Editing a nanobody against UPF0235 protein ENO80_14580

The target is the bacterial UPF0235 protein ENO80_14580: MSQWYLKVRLTPRAGRNEVESWDGETLRVRVTAPPAEGQANKACRELLSKALDIPKSAIVLVQGAHSRDKVFRIEQGEPDIVGRFRRQ

The starting nanobody, numbered sequentially along its chain, is: QVQLVESGGGLVQPGGSLRLSCAASGFAISKYETSWVRQAPGEGFEWVSSISPSGRTADGDSAKGRFTTSRDDAKNTLYLQMSNLQPEDTGVYYCATVKGDSLWSPPVSWGQGTQVTVSS

Modelled complex:
């Protein structure tokens, strides 16, 4: 099994959708969607799918439904794929 | 030690109802956000709903209008009341919570799951 967990800090209402940076613990993600009605969460999951090249079906929110600090379970890939977003 | 045990699944006909339970031990369920997540046969996981420590719920698209998440702090138990069930709701239902501060892949406690089968 290649499951792992990803910590995300989500900024809603941003100027653009982007995976901003990885600090060794948390992936910073920005989405244009508002925080209301789970819109930012849906946008975050979709952006992660595209940015990490992982199907949406392999990404599930497990914590942080009402918080900017989130945990997703990832069913595919290796955790080190986020290293390409290191700030440097 | 942290443990989550789901129960209450079963076979129901379309349009039917079930109440799932998630009994927690080793921690107070009211202290952490806890989520319902499901997996259909051969599919990935789908987030169903969550409840915060304060009792505020959040529902995924599949749950809106049909499922209600609640918590009984005295019994240390989370519930999912499901109504108007359809074959697409068939799957294994888990509760999951993150307890503790891990650096980058935090430990997530999962139950063993409870099977829900909706079939005519």
């Amino acid at each position: 099994m290649s499951q792992w967990y990803l910590k995300v800090r989500l900024t809603p209402r941003a100027g653009r959708n982007e995976v901003e940076s990885w600090d060794g613990e948390t992936l910073r993600v920005r989405v244009t969607a508002p925080p209301a009605e789970g819109q930012a969460n849906k946008a975050c999951r979709e952006l992660l799918s595209k940015a990490l090249d992982i199907p949406k079906s392999a990404i599930v929110l497990v914590q942080g439904a009402h918080s900017r600090d989130k945990v997703f379970r990832i069913e595919q890939g290796e955790p080190d794929i986020v290293g390409r977003f290191r700030r440097q | 030690q942290v443990q989550l045990v789901e129960s209450g699944g079963g076979l129901v006909q379309p349009g039917g109802s079930l109440r799932l339970s998630c009994a927690a031990s080793g921690f107070a369920i009211s202290k952490y956000e806890t989520s319902w997540v499901r997996q259909a046969p051969g599919e990935g996981f789908e987030w169903v709903s969550s409840i915060s420590p304060s009792g505020r719920t959040a529902d995924g698209d599949s749950a809106k209008g049909r499922f209600t998440t609640s918590r009984d702090d005295a019994k240390n138990t989370l519930y999912l009341q499901m109504s108007n069930l359809q074959p697409e709701d068939t799957g294994v239902y888990y509760c999951a919570t993150v307890k503790g501060d891990s650096l980058w892949s935090p430990p997530v406690s999962w139950g063993q799951g409870t099977q829900v089968t909706v079939s005519s």

Every structure, contact and outcome described here comes from computational prediction rather than measurement.

1. What does S105E, in the binder's CDR3 loop, do to the starting design? Prediction: The mutant underperforms in silico. S105 forms a hydrogen bond to the backbone of target Y5, whereas with glutamate the nanobody cannot be placed reliably on the target. Glutamate is longer and has no hydroxyl to donate a hydrogen bond, so it may suit this close approach poorly. The starting design remains the incumbent, the best so far.

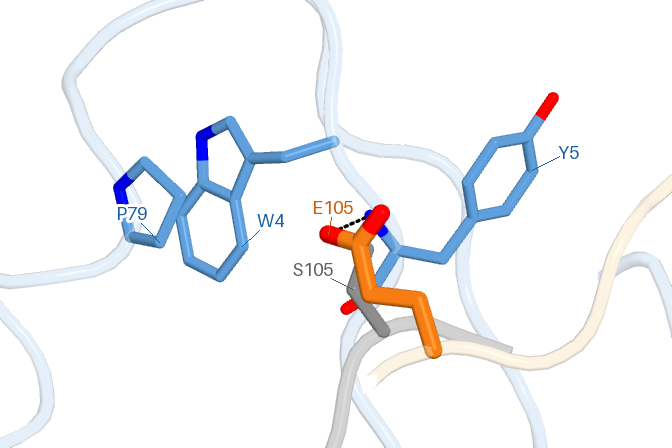
The S105E site, with the old side chain in gray, the new one in orange, and target W4, Y5 and P79 in blue. In every panel, a dashed line is a polar contact in that particular model; the text follows the consensus of the predictions, so the two can differ.

2. How does the binder fare when L103G removes a side chain from CDR3? Prediction: It outperforms the incumbent in silico, and the edit is carried forward. L103 only grazes target K7 and E25, while G103 makes a backbone hydrogen bond to K7. Next door, binder W104 gains packing against target W4. Glycine's flexibility plausibly lets the loop settle closer, at the small price of a little-used leucine.

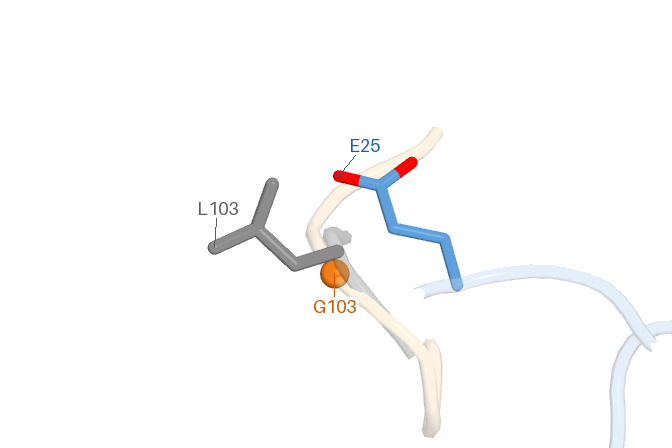
L103G in close-up, beside target E25.

3. What follows when P106D puts an acid in place of a CDR3 proline? Prediction: The mutant is far inferior by the score. P106 rests against target Y5, K7 and V71, all strand residues, and the aspartate version has no dependable binding arrangement. The proline ring probably supplies both a compact nonpolar surface and a fixed bend in the loop, and aspartate offers neither.

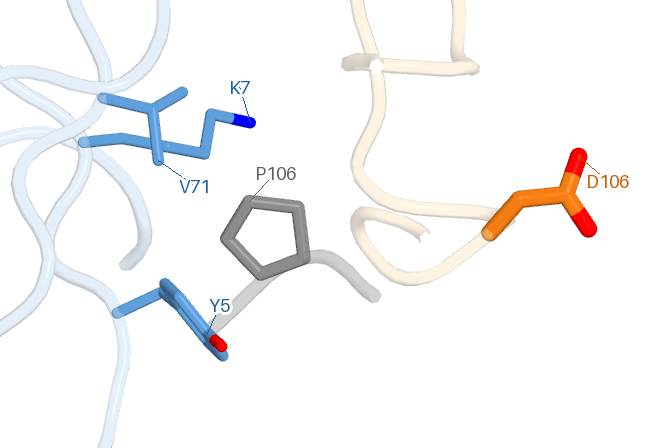
P106D overlaid on the earlier design's pose, with target Y5, K7 and V71.

4. What is the effect of S35E in the binder's CDR1? Prediction: This edit is expected to be severely damaging. S35 hydrogen-bonds to the backbone of target V62, in a strand, but no convincing complex emerges with E35. A small hydroxyl can fit close against a main chain, where a long carboxylate would likely be crowded and cut off from water.

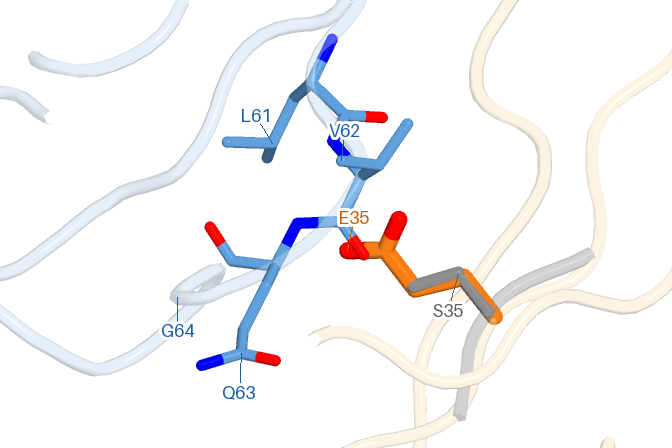
S35E superimposed on the earlier pose, near target L61, V62, Q63 and G64.

5. How does W104E, an exchange of aromatic for acidic in CDR3, compare with the incumbent? Prediction: It underperforms by a wide margin in silico. Binder W104 lies against target W4, W22, E25 and P79, and after the edit the nanobody's placement is uncertain. Giving up that broad packing while bringing a negative charge toward target E25 could explain the result, though this mutant cannot separate the two effects.

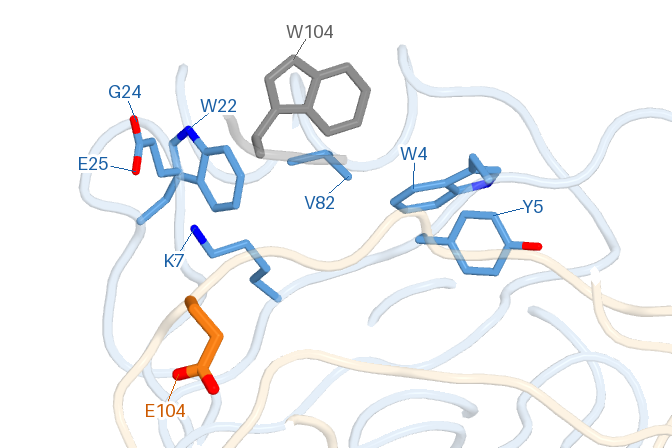
W104E laid onto the earlier pose, among target residues including W4, K7, W22 and E25.

6. What happens when S50Q lengthens a polar side chain in CDR2? Prediction: By the score, the mutant is greatly inferior. S50 makes only glancing contact with target A65, yet the glutamine version finds no well-defined position on the target. A residue that contributes little contact may still need to be small, and glutamine perhaps takes up room that the target's loop requires.

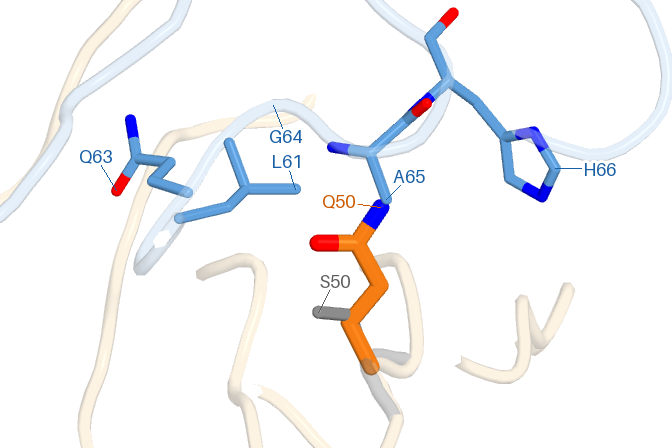
S50Q on the earlier pose, with target L61, Q63, G64, A65 and H66.

7. Does it matter if R56M removes a positive charge from CDR2? Prediction: The change is predicted to be highly damaging. R56 packs against H66 in a target loop, and the model gives no trustworthy complex for M56. Methionine keeps much of arginine's length and flexibility, which suggests that the flat, charged guanidinium tip is what counts here.

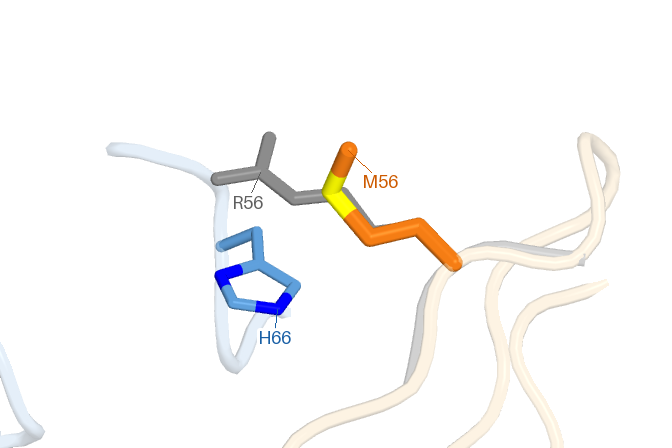
R56M overlaid on the earlier pose, next to target H66.

8. What comes of G103E, which gives this CDR3 position a side chain again? Prediction: The mutant heavily underperforms the incumbent in silico. G103 has a backbone hydrogen bond to target K7, while E103 leaves the binding mode unresolved. A side chain may restrict the backbone shape that glycine allows, and an acidic one may also be repelled by nearby target E25.

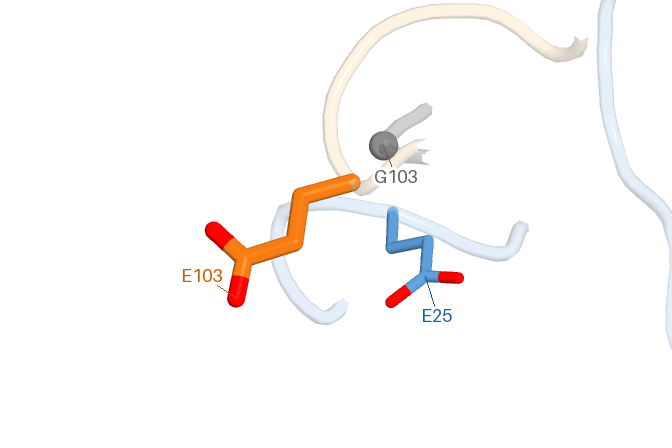
A close view of G103E and target E25.

9. How does a nonpolar replacement in CDR2, S50M, turn out? Prediction: It is far inferior to the incumbent by the score. Serine just brushes target A65, and with methionine the nanobody has no reliable fit. Polar glutamine and nonpolar methionine fare alike at this position, so their extra length is a likelier cause than their polarity.

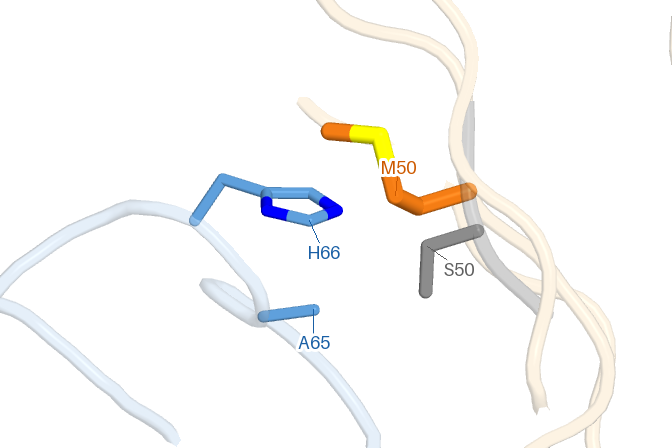
S50M shown with target A65 and H66.

10. What do D101M and W104P do when made together in CDR3? Prediction: The pair is predicted to be advantageous, and both edits join L103G in the new incumbent. D101 forms a salt bridge with target K7, whereas M101 makes a backbone hydrogen bond to K7 and packs against target K7, D69 and V71. P104 touches only target E25, giving up tryptophan's contacts with target W4, W22 and P79. Elsewhere, binder K64 gains a hydrogen bond to the backbone of target E37, and binder S105 loses its bond to the backbone of target Y5. Methionine's packing on the strands and a loop stiffened by proline may outweigh the losses, but neither edit is tested alone, so neither can take the credit.

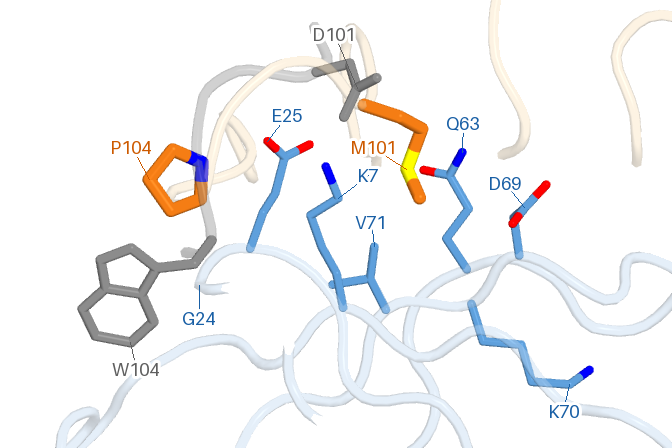
D101M and W104P, with target residues including K7, E25, D69 and V71.

11. Where does P106F, which brings an aromatic ring into CDR3, leave the design? Prediction: It underperforms sharply in silico. F106 meets the same target residues as proline does, Y5, K7 and V71, while binder K64 loses its hydrogen bond to the backbone of target E37. These contacts hardly explain so large a drop. Taken with P106D, the result suggests that proline's shape or backbone constraint matters beyond its nonpolar character.

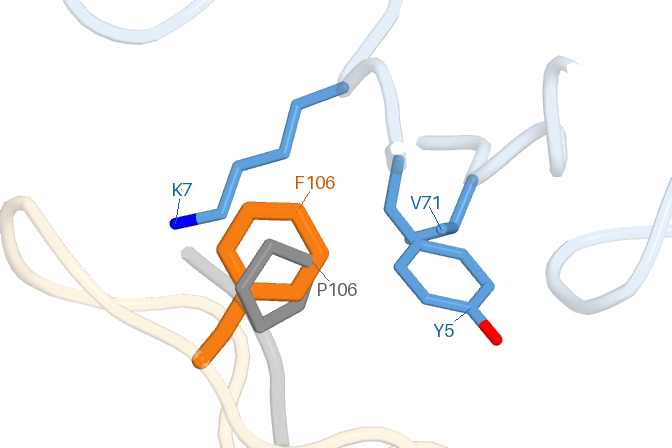
P106F in close-up with target Y5, K7 and V71.

12. What is the consequence of V108Q, further along CDR3? Prediction: The edit is expected to be very damaging. V108 sits against the side of the target that carries Y5, packing on that tyrosine, and the glutamine mutant cannot be positioned with any certainty. A short, branched hydrocarbon probably suits an aromatic neighbor better than a flexible amide that needs hydrogen-bond partners.

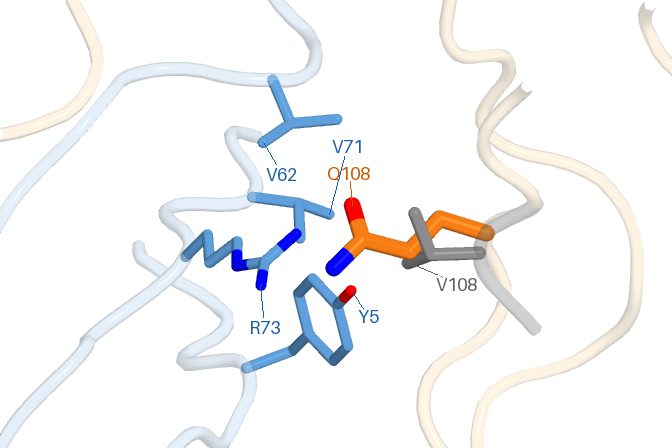
V108Q superimposed on the earlier pose, with target Y5, V62, V71 and R73.

13. How does the binder respond to R56Y in CDR2? Prediction: This mutant is markedly inferior by the score. Tyrosine could in principle stack on target H66, where arginine packs, but no credible complex is obtained. As with methionine, a sizable side chain is not enough, which again hints at a need for arginine's charge or particular shape.

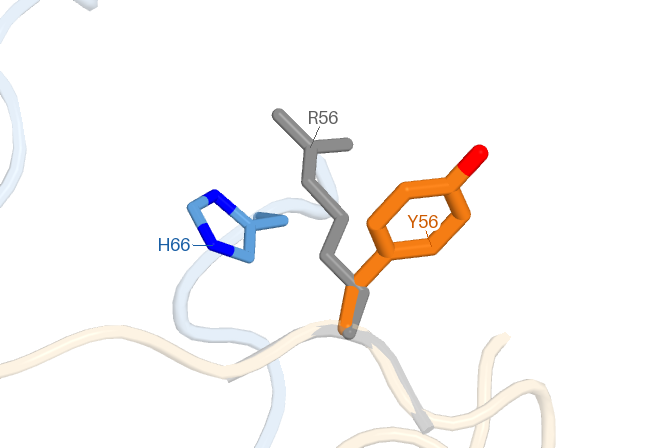
R56Y laid onto the earlier pose, beside target H66.

14. What results from introducing two serines, R56S in CDR2 and G103S in CDR3? Prediction: Together they are predicted to be strongly damaging. In the incumbent, R56 leans on target H66 and the G103 backbone hydrogen-bonds to target K7 and E25. The double mutant has no settled placement. Serine may be too short at 56 or too restrictive at 103, and the blame cannot be divided between them.

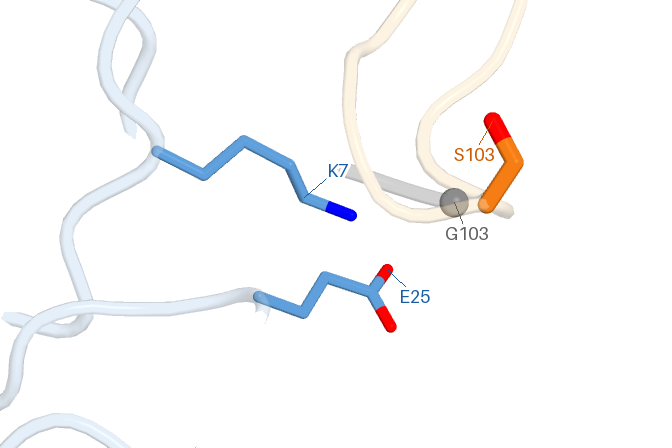
The G103S edit, drawn with target K7 and E25.

15. How does S35D, with an acid shorter than glutamate, perform in CDR1? Prediction: It underperforms the incumbent badly in silico. Serine's hydrogen bond to the backbone of target V62 gives way to a complex too uncertain to interpret. Shortening the acid brings no rescue, so even aspartate may be too bulky here, or its charge may be unwelcome beside the target's backbone carbonyls.

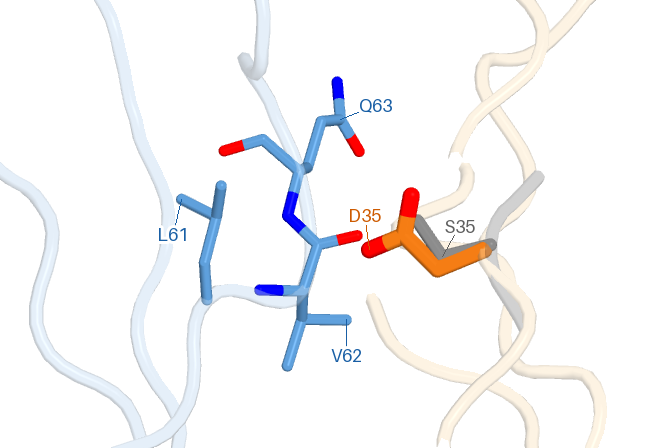
S35D on the earlier pose, near target L61, V62 and Q63.

16. What does replacing another CDR3 proline, through P107D, bring? Prediction: The mutant is superior by the score and becomes the incumbent. Neither P107 nor D107 keeps a consistent contact with the target, and binder V98 loses its backbone hydrogen bond to target Q63, so the contacts do not explain the gain. An effect on loop shape or overall charge is possible. The same substitution is heavily penalized at neighboring position 106, which does lie against the target.

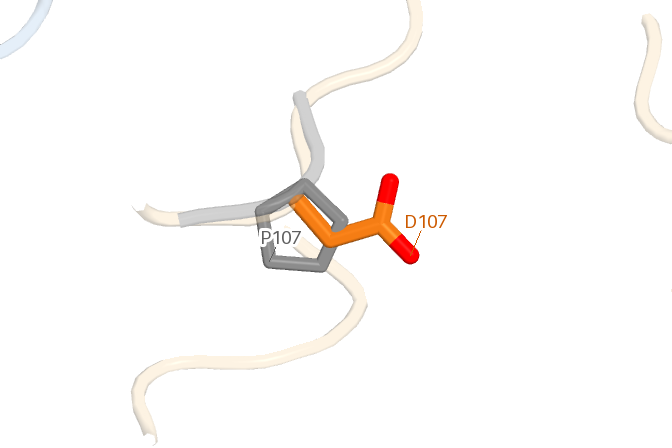
P107D, with no target residue near enough to be drawn.

17. What if S35L puts a hydrophobic side chain into CDR1? Prediction: The edit is predicted to be severely damaging, and the incumbent stands. Leucine's side chain cannot reproduce serine's hydrogen bond to the backbone of target V62, and the mutant lacks a reliable docking position. With glutamate, aspartate and leucine all disfavored, charge alone is an unlikely explanation, and the site appears to need a small hydroxyl-bearing residue.

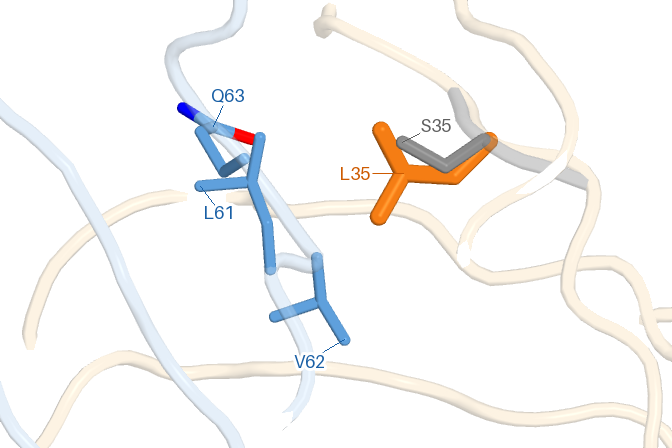
S35L overlaid on the earlier pose, with target L61, V62 and Q63.

The best design overall carries L103G, D101M, W104P and P107D. It far outperforms the starting nanobody in silico, and its interface is modelled with confidence.

Its sequence is: QVQLVESGGGLVQPGGSLRLSCAASGFAISKYETSWVRQAPGEGFEWVSSISPSGRTADGDSAKGRFTTSRDDAKNTLYLQMSNLQPEDTGVYYCATVKGMSGPSPDVSWGQGTQVTVSS

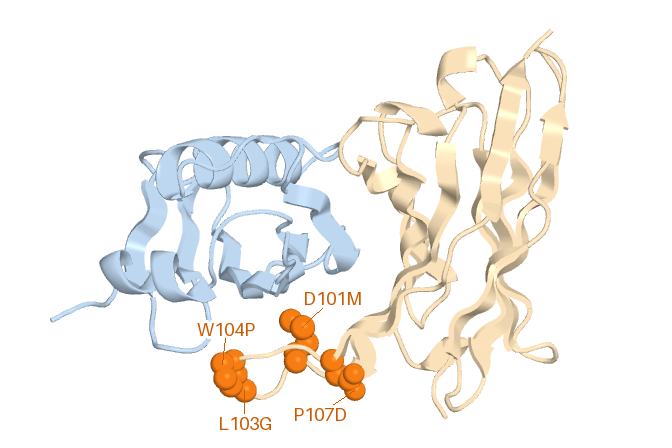
The whole final complex, with the target in pale blue, the binder in pale orange and the side chains that differ from the start as orange spheres.

What does this target want from a binder? The predictions favor a CDR3 that lays nonpolar side chains over the target strands bearing Y5, K7 and V71. Binder V98, M101, P106 and V108 provide that packing, with proline preferred at 106 and valine at 108. The backbones of binder M101 and G103 hydrogen-bond to target K7, and glycine is the best residue tried at 103. Methionine at 101 and proline at 104 are supported only as a pair, while aspartate at 107 is favored without any steady contact.

Along target V60 to H66, the predictions favor small serines at binder positions 35 and 50, and arginine at 56 against target H66. Binder E33, T57 and A58 also engage this stretch, as do framework residues F45, W47 and W110, and binder D61 forms a salt bridge with target K42. These residues are never edited, so their preferences remain untested.

The predictions argue against larger side chains at binder positions 35 and 50, acids at 103 through 106, a long polar residue at 108, and replacing R56 or P106.